Q: One glutamate stands out in this site, sitting mid-helix on an acidic face and meeting several binder residues at once. The target is Mini-ribonuclease 3, a bacterial RNA-cutting enzyme, and the binder is a nanobody, numbered sequentially along its chain. What does the starting interface look like?
Target: MEESRLRTYSPQTLAFLGDAVYSMHIRDYVVRTANCAAHKLHSKTIRYVSAKAQAQAIDAMREQLTEEEEDIFRRGMNTKTANSAKNASLEDYHKATGFEALVGWLHLKGEDERIVELVEKAIEINGKI
Starting binder: QVQLVESGGGLVQAGGSLRLACIASGRIPSNLKMAWFRQAPGKEREFVAAIRLLLGTIYYGESVKGRFTISRDNAKNTVYLQMNRLKPEDTAVYFCAATSNLGRYIRYEDSFEFWGQGTQVTVSS

Modelled complex:
Amino acid sequence: MEESRLRTYSPQTLAFLGDAVYSMHIRDYVVRTANCAAHKLHSKTIRYVSAKAQAQAIDAMREQLTEEEEDIFRRGMNTKTANSAKNASLEDYHKATGFEALVGWLHLKGEDERIVELVEKAIEINGKI
Amino acid sequence: QVQLVESGGGLVQAGGSLRLACIASGRIPSNLKMAWFRQAPGKEREFVAAIRLLLGTIYYGESVKGRFTISRDNAKNTVYLQMNRLKPEDTAVYFCAATSNLGRYIRYEDSFEFWGQGTQVTVSS
Repeated sequence: MEESRLRTYSPQTLAFLGDAVYSMHIRDYVVRTANCAAHKLHSKTIRYVSAKAQAQAIDAMREQLTEEEEDIFRRGMNTKTANSAKNASLEDYHKATGFEALVGWLHLKGEDERIVELVEKAIEINGKI
Repeated sequence: QVQLVESGGGLVQAGGSLRLACIASGRIPSNLKMAWFRQAPGKEREFVAAIRLLLGTIYYGESVKGRFTISRDNAKNTVYLQMNRLKPEDTAVYFCAATSNLGRYIRYEDSFEFWGQGTQVTVSS
């Protein structure tokens, strides 16, 4: 996608896309490592795709982001949410939104190998829990 | 601290085959990335192939696709490079490299923390 067109997308739009892209990579990993019943695959996937899991992952890798990646993450993290108070982890939801915006942005740029780098690190971090 | 030892280099005629091995030792993280790079005299180091041990994902340089195959032996912490249909332009020192850090891209040599001493591959016409 052209850079000028890419800059027209809101962080919320990027996060919407990034949610699906990240989930696909996690499900691919889960299926390859555990051939089991569908409800167990779902449970295993939650370990990586929950807001808490994503927040922990981005916290562990944040200093290793490029300046441009950090900017996208920060823009996504700063999106407003009307119902943030009903979950005790408002900070987790903001970080997860930022992480998903970053993933969505990388996907639209065609930076598939970079996405794999982030996914691999996230799996390592969440797998220690 | 990961230590890497390459083996399997040598002299071979054009059209021939060689198999390189890289044995990793020390503390081996589950997300270790292992790669082969090569450097011909007077040239920059070139990406050859890589594998992510955690994900199983494999990457090849354009000049070796279809001729080289990277594989692993999980029990021995060893990565292999099977090199088929060798050409004189494949002549180089082949280096094994590894990292568990978040790099920029797996094809970039600056992403890798640990390096072997290299093994010479010479392809005669």

A: That glutamate is the target's E117. The binder's K33 (CDR1) and R52 (CDR2) form salt bridges with it and with the target's E120, while L102 (CDR3) covers it alongside M61, Q64 and L118. At one edge, the binder's Y59, Y105, I106 and R107 gather around E113; at the other, N31 reaches E124 and L54 rests on Y29 and I123. All of this is modelled: no binding was measured, and both the structures and the effects described here come from a prediction model.

Q: Start with Y59F/Y105S, in CDR2 and CDR3. Is binding to the target diminished in this candidate?

A: Yes, it is predicted to be strongly diminished. In the starting design, Y59 leans on the target's E113, while Y105 hydrogen-bonds to E111 and covers E113 and R114. With both mutations, the model no longer places the binder with confidence, so no new contacts can be read. A likely reason is that the pair removes polar and aromatic surface and offers nothing in return. Which mutation matters more is unresolved.

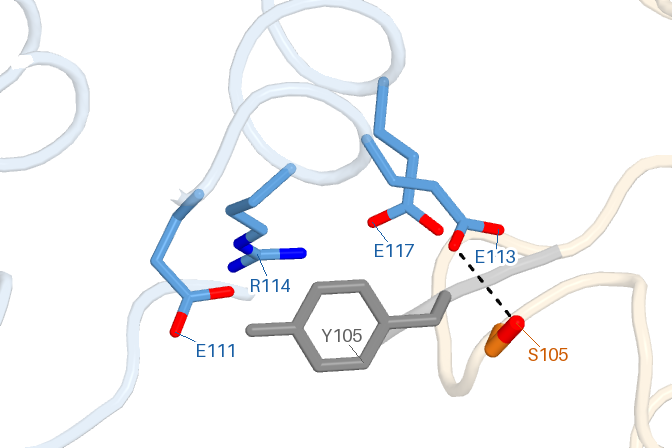
Close-up of Y105S near the target's E111, E113, R114 and E117, with the old side chain gray, the new one orange and the target's residues blue. The close-ups each come from a single predicted structure, whose polar contacts are dashed; the text counts only contacts that most of the models share.

Q: Suppose Y59H/R104K were introduced into the binder instead. What would happen to its binding?

A: It would probably weaken, and by a large margin. Y59 sits against the target's E113, and R104 in CDR3 only grazes R114 and E117. Again the predicted placement is unreliable. R104K keeps the positive charge and Y59H keeps an aromatic ring, so the old contacts don't explain so large a loss.

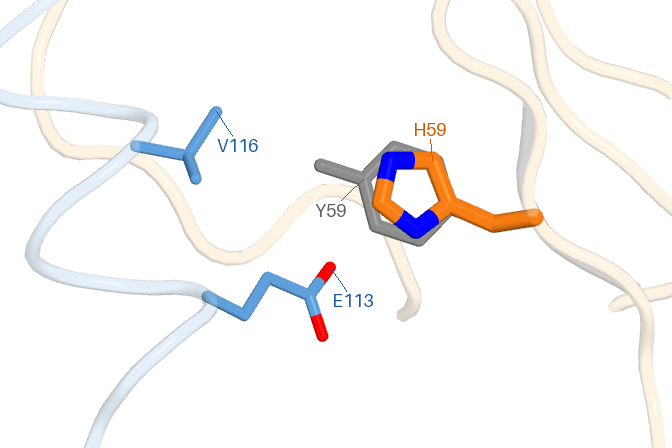
Close-up of Y59H, laid onto the earlier design's pose, near the target's E113 and V116.

Q: Next is G103L/Y105K, both in CDR3. Does this candidate gain or lose affinity compared with the reference?

A: It is predicted to gain affinity, by a large margin. G103 has no side chain and offers only a backbone hydrogen bond to the target's R114. L103 instead lies against M61, Q64, E117, L118 and K121. Y105 gives up its contacts with E111, E113 and R114, and K105 merely brushes E117. K33 also loses its salt bridge with E117. The new greasy contact with M61 and L118 plausibly outweighs these losses, though the share owed to Y105K is unknown. This candidate becomes the reference.

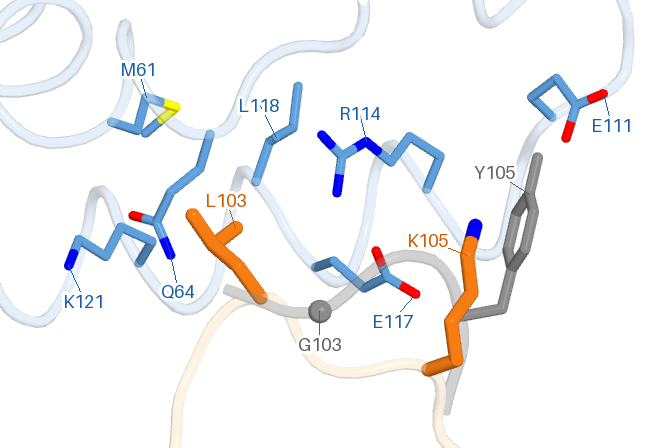
Close-up of G103L and Y105K near the target's M61, Q64, E111, R114, E117, L118 and K121.

Q: Does N31P/R104N, in CDR1 and CDR3, favour or disfavour binding to the target?

A: It is predicted to disfavour binding, a plain loss. P31 still rests on the target's E124, as N31 does, and residue 104 still just grazes E117. The changes show up elsewhere: R52 and L54 gain contact with E120, but K33 loses its salt bridge with that same glutamate. Losing a charge pair on such an acidic helix may explain the drop, though neither mutation can be singled out.

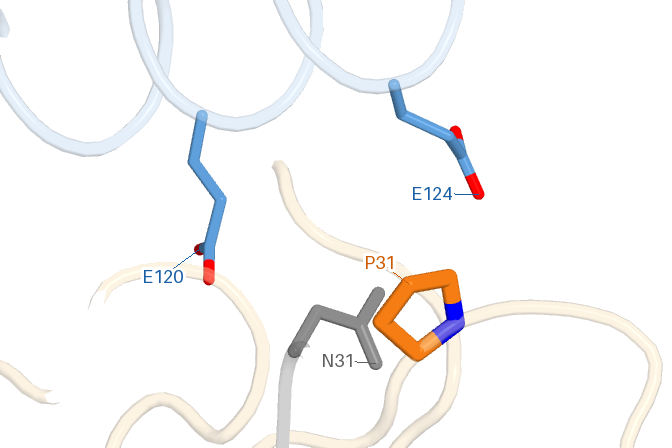
Close-up of N31P near the target's E120 and E124.

Q: S30K puts a lysine in CDR1 close to the target's E124, and L103H changes the leucine in CDR3. Is binding diminished in the S30K/L103H candidate?

A: Yes, a large drop is predicted. S30 only skims E124, so a lysine there looks reasonable on charge. L103, however, covers M61, Q64, E117, L118 and K121, and histidine is more polar than leucine, which probably suits M61 and L118 less well. The model has no dependable placement for this pair, so that remains an inference.

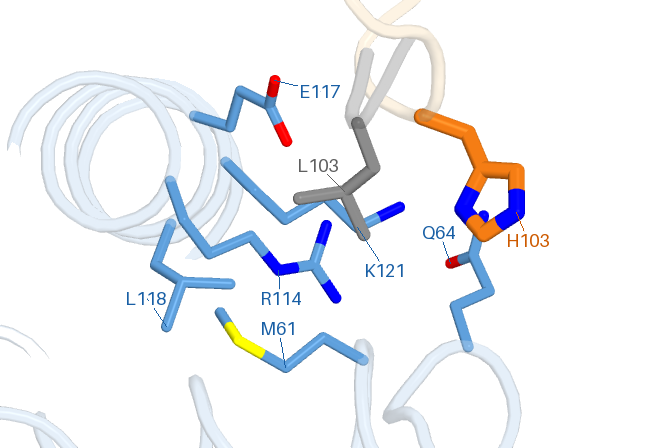
Close-up of L103H, laid onto the earlier design's pose, near the target's M61, Q64, R114, E117, L118 and K121.

Q: Suppose L54W/Y59K were introduced, both in CDR2. What would happen to binding?

A: It would probably weaken greatly. L54 sits on the target's Y29, and Y59 sits on E113. Tryptophan is much bulkier than leucine and may not fit the same space. Y59K would place a positive charge near a glutamate, which sounds favourable, yet the pair leaves the model without a trustworthy pose. Either mutation could be responsible.

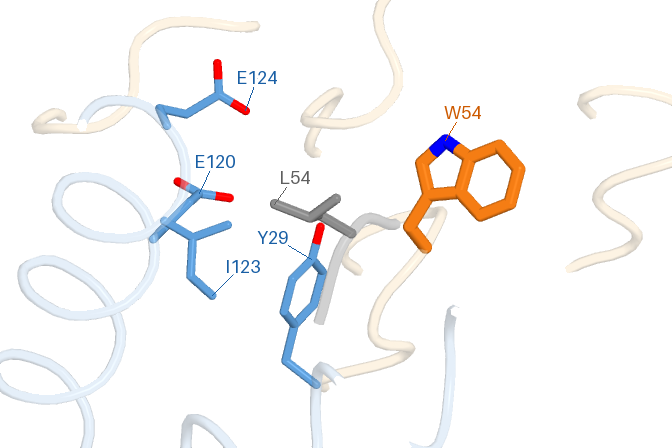
Close-up of L54W, laid onto the earlier design's pose, near the target's Y29, E120, I123 and E124.

Q: L103K/R107Y changes two CDR3 residues. Does this candidate gain or lose affinity compared with the reference?

A: It is predicted to lose affinity, and the loss is large. L103K replaces a greasy side chain that meets M61 and L118 with a charged one, and the target's K121, also positive, is among that leucine's neighbours. R107Y removes the charge that forms a salt bridge with E113. Both changes look unfavourable on simple chemistry, but the predicted complex is too uncertain to divide the blame.

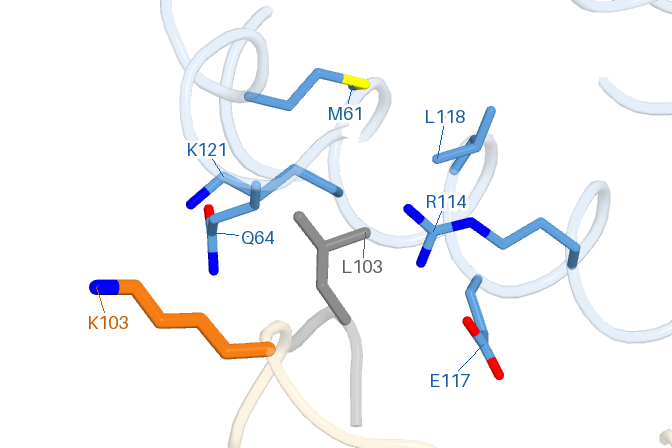
Close-up of L103K, laid onto the earlier design's pose, near the target's M61, Q64, R114, E117, L118 and K121.

Q: And L102Y/R107Y, also in CDR3: does it favour or disfavour binding?

A: It is predicted to disfavour binding strongly. In the reference, L102 lies against the target's E120, K121 and E124, while R107 pairs with E113. Tyrosine at 107 cannot supply that positive charge, which may contribute. The larger tyrosine at 102 may matter as well, and with no reliable pose the two effects can't be separated.

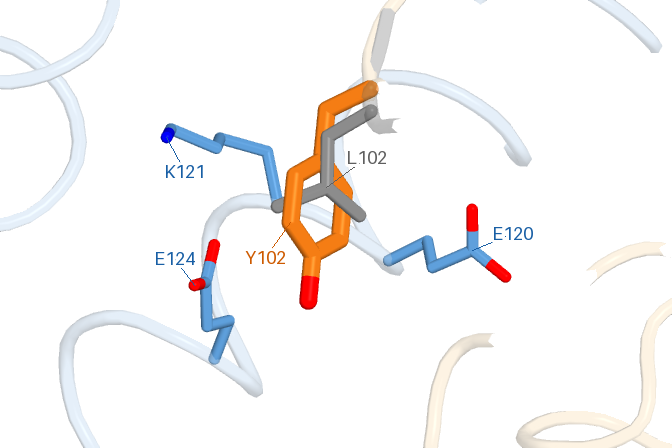
Close-up of L102Y near the target's E120, K121 and E124.

Q: L54I/L102I swaps two leucines for isoleucines, one in CDR2 and one in CDR3. Is binding diminished?

A: Yes, strongly, according to the prediction. L54 touches the target's Y29, and L102 touches E120, K121 and E124. Isoleucine is as greasy as leucine and the same size, differing only in where it branches, so lost hydrophobicity is not the answer. Side-chain shape may matter, but the model's placement is unsure and the contacts give no clear reason.

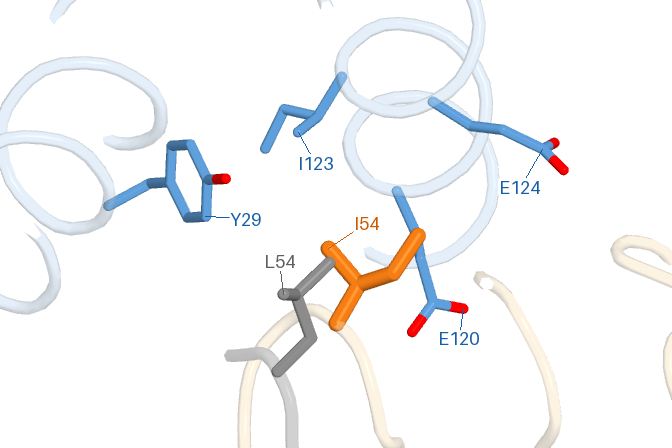
Close-up of L54I near the target's Y29, E120, I123 and E124.

Q: Suppose N31S/N101K were introduced, in CDR1 and CDR3. What would happen to binding?

A: It would likely improve, a plain predicted gain. N31 only rests on the target's E124. S31 touches E120 and E124, hydrogen-bonds to K121 and E124, and adds a backbone hydrogen bond to E124. Its neighbour S30 also gains hydrogen bonds to E124. K101, where N101 had no steady contact, just grazes Q64 and E117. The whole pose shifts, and L102 leaves E120 and E124. The added hydrogen bonds are a plausible reason, but N101K may contribute too. This candidate becomes the reference.

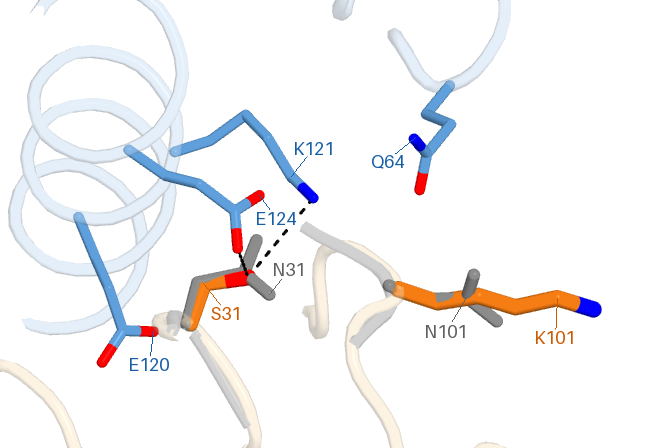
Close-up of N31S and N101K, with the old binder laid onto the new pose, near the target's Q64, E120, K121 and E124.

Q: T57I/L103V pairs a CDR2 residue with one in CDR3. Does the candidate gain or lose affinity?

A: It is predicted to gain affinity, again plainly. T57 has no steady contact with the target, whereas I57 lies against V116, a match of greasy side chains. In the shifted pose, L103 touches E117 and its backbone hydrogen-bonds to R114 and E117; V103 keeps all of that. The new contact at 57 is therefore the visible difference, although an effect of the smaller valine can't be excluded. This candidate becomes the reference.

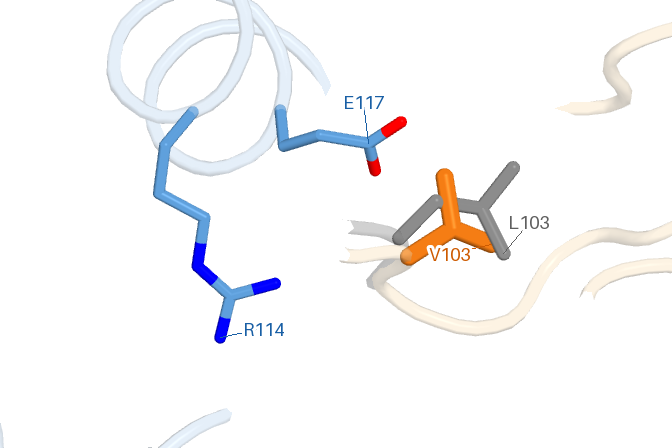
Close-up of L103V near the target's R114 and E117.

Q: V103A/I106N trims one CDR3 side chain and makes another polar. Does it favour or disfavour binding?

A: It is predicted to disfavour binding strongly. A103 keeps the backbone hydrogen bond to the target's R114 but loses E117. I106 covers E113 and hydrogen-bonds to it through its backbone, while N106 has no steady contact at all. K33 also drops its salt bridges with E117 and E120. So much lost contact fits a large decline, but not which mutation starts it.

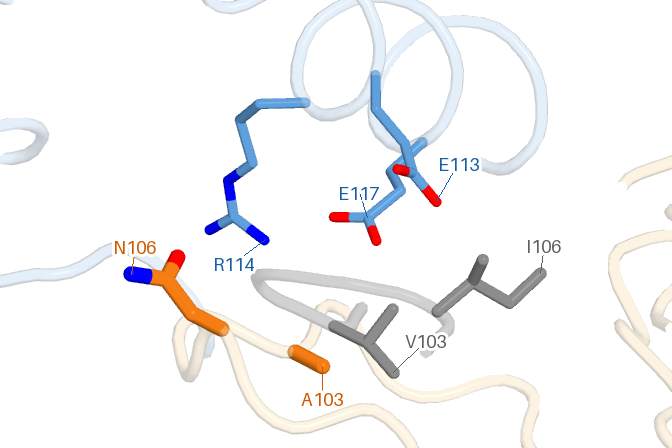
Close-up of V103A and I106N near the target's E113, R114 and E117.

Q: P29Y/V103L adds an aromatic ring in CDR1 and puts leucine at 103. Is binding diminished?

A: Yes, the predicted loss is large. P29 lightly touches the target's E124, and Y29 of the binder finds no steady contact. L103 spreads over Q64, E117, L118 and K121 but gives up its backbone hydrogen bonds to R114 and E117. S30 also loses its hydrogen bonds to E124. Extra greasy contact, and a regained salt bridge between R107 and E113, evidently don't compensate in the model. The two mutations remain entangled.

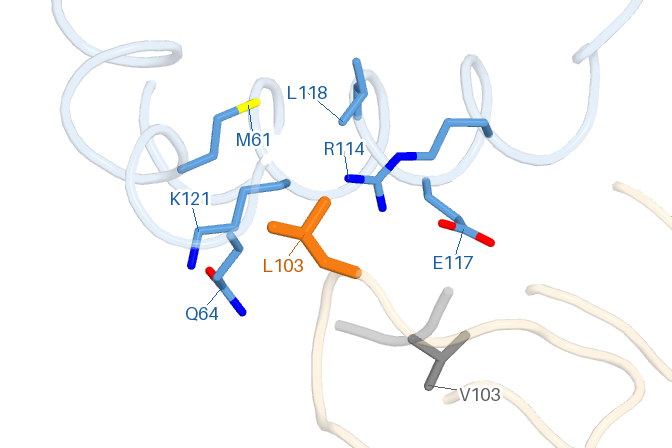
Close-up of V103L, with the old binder laid onto the new pose, near the target's M61, Q64, R114, E117, L118 and K121.

Q: Suppose L32M/Y108R were introduced, in CDR1 and CDR3. What would happen to binding?

A: Probably little change at all. Neither position steadily touches the target, before or after. Around them, R107 gains a salt bridge with E113, while S30 loses a hydrogen bond to E124 and I106 loses its backbone hydrogen bond to E113. These shifts may roughly cancel. With no predicted advantage, the reference stays as it is.

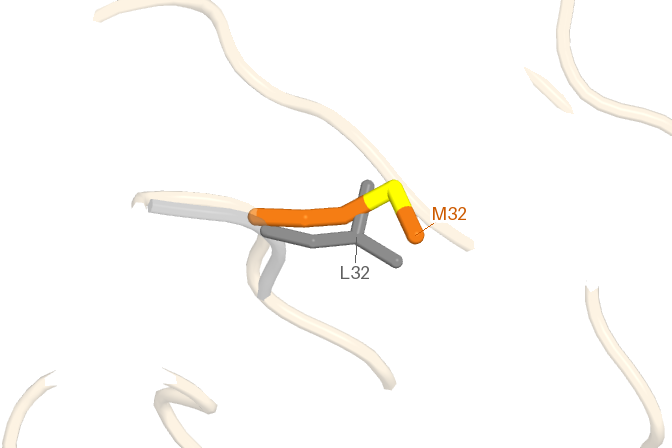
Close-up of L32M, with no target residue close enough to be drawn.

Q: L55R/L102K puts positive charges in CDR2 and CDR3, facing an acidic target. Does this candidate gain or lose affinity?

A: It is predicted to lose affinity, by a wide margin. L55 rests on the target's E120, so arginine might look suitable. L102 covers M61, Q64, E117 and K121, with a backbone hydrogen bond to Q64; lysine there puts a charge beside greasy M61 and positive K121, a plausible fault. The model can't settle on a pose, so L55R may be equally to blame.

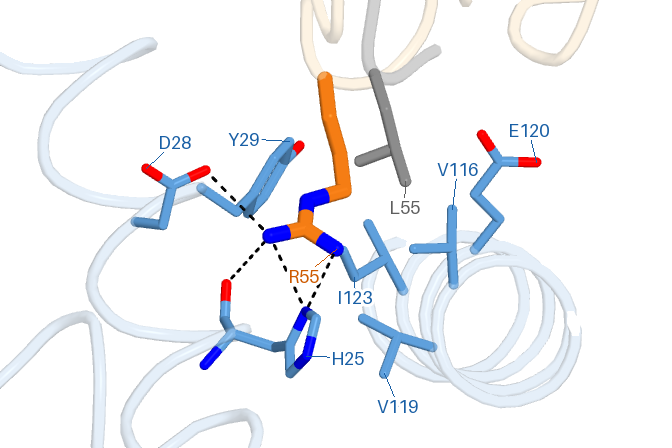
Close-up of L55R near the target's H25, D28, Y29, V116, V119, E120 and I123.

Q: T99N/V103L makes two CDR3 changes. Does it favour or disfavour binding?

A: It is predicted to disfavour binding, a plain loss. Residue 99 has no steady contact with either side chain, and L103 keeps the same contacts with the target's R114 and E117 as V103. Nearby, L102 gains R114 and L118, but S31 loses its hydrogen bond to K121 and K33 loses some contact with E117. The contacts alone don't clearly explain the result.

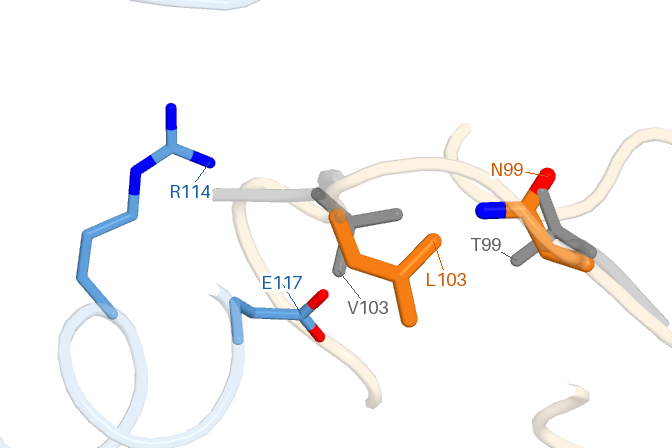
Close-up of V103L and T99N near the target's R114 and E117.

Q: R52L/L55I changes two CDR2 residues. Is binding diminished?

A: Yes, with a large predicted drop. R52 forms salt bridges with the target's E117 and E120 and also covers V116. L52 touches only E120, and leucine has no charge to pair with a glutamate. I55 keeps E120 and even adds Y29. The lost salt bridges are the likelier reason, though L55I is not cleared.

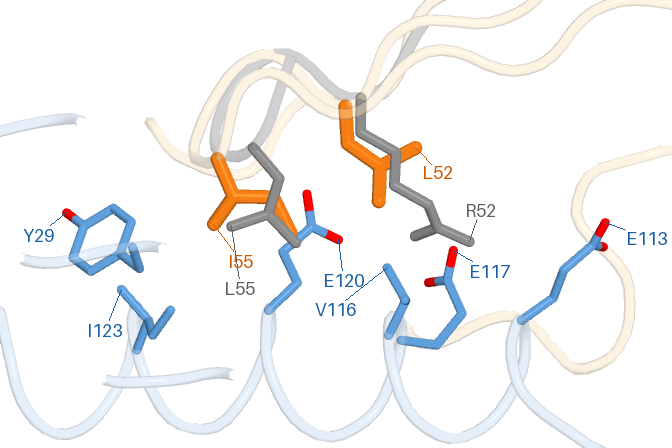
Close-up of R52L and L55I near the target's Y29, E113, V116, E117, E120 and I123.

Q: Suppose R52M/L102V were introduced, in CDR2 and CDR3. What would happen to binding?

A: It would probably weaken greatly. M52 still covers the target's V116, E117 and E120, but its salt bridges with both glutamates are gone. V102 keeps Q64, E117 and K121 and adds a backbone hydrogen bond to R114, yet loses M61. Missing charge at 52 is a reasonable inference, with L102V possibly adding to the harm.

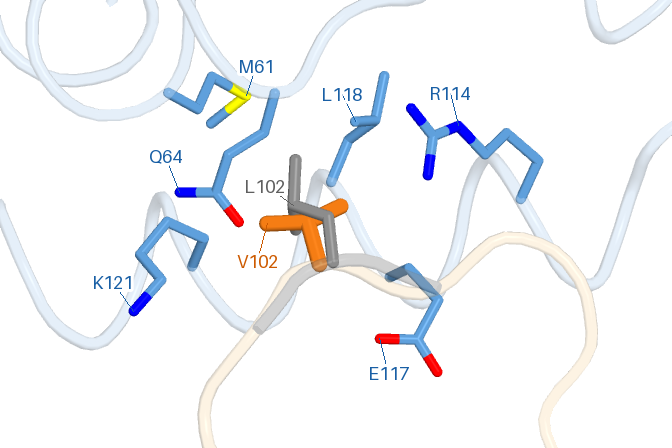
Close-up of L102V near the target's M61, Q64, R114, E117, L118 and K121.

Q: Which design finishes as the best?

A: The reference carrying N31S, T57I, N101K, G103V and Y105K relative to the start. Its predicted improvement over the starting design is large, and its modelled interface is confident.
Final binder: QVQLVESGGGLVQAGGSLRLACIASGRIPSSLKMAWFRQAPGKEREFVAAIRLLLGIIYYGESVKGRFTISRDNAKNTVYLQMNRLKPEDTAVYFCAATSKLVRKIRYEDSFEFWGQGTQVTVSS

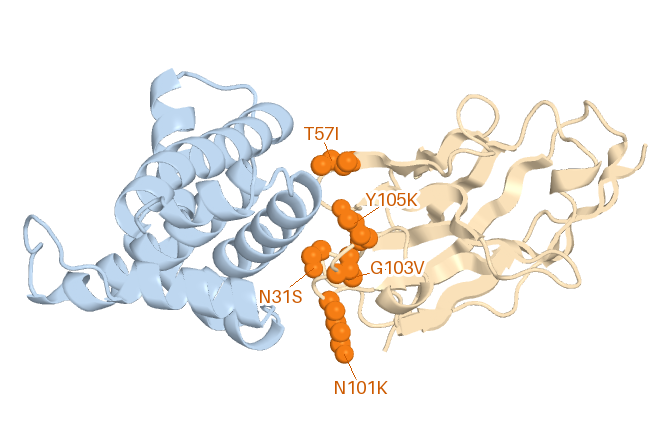
The whole final complex, with the target pale blue, the binder pale orange and the side chains that differ from the start as orange spheres.

Q: What, then, does this target want from a binder?

A: The predictions favour positive charge against the acidic helix. R52 pairs with the target's E117 and E120, and both candidates that lose this arginine fall sharply, though each carries a second mutation. K33 makes the same pairings but is never mutated.

They also favour fitted, greasy side chains around that charge. At 102, leucine outlasts tyrosine, isoleucine, lysine and valine; at 54, it outlasts tryptophan and isoleucine; at 55, arginine and isoleucine. All of these were tested in pairs. At 103, leucine helps when it replaces glycine alongside Y105K, but valine is preferred in the later pose, while histidine, lysine and alanine all appear in losing pairs. I57 suits V116, and I106 suits the edge at E113.

Near E124, small polar residues at 30 and 31 supply hydrogen bonds. Proline at 31 appears in a losing pair.

What to avoid is removing the charge at 52, or placing charge at 102 or 103 merely because the target is acidic. The salt bridge from R107 to E113 is a weaker guide: R107Y appears in two losing pairs, yet that bridge also forms in several candidates that fall. Positions 32 and 108 look nearly indifferent. Whether any of this holds for real binding remains untested.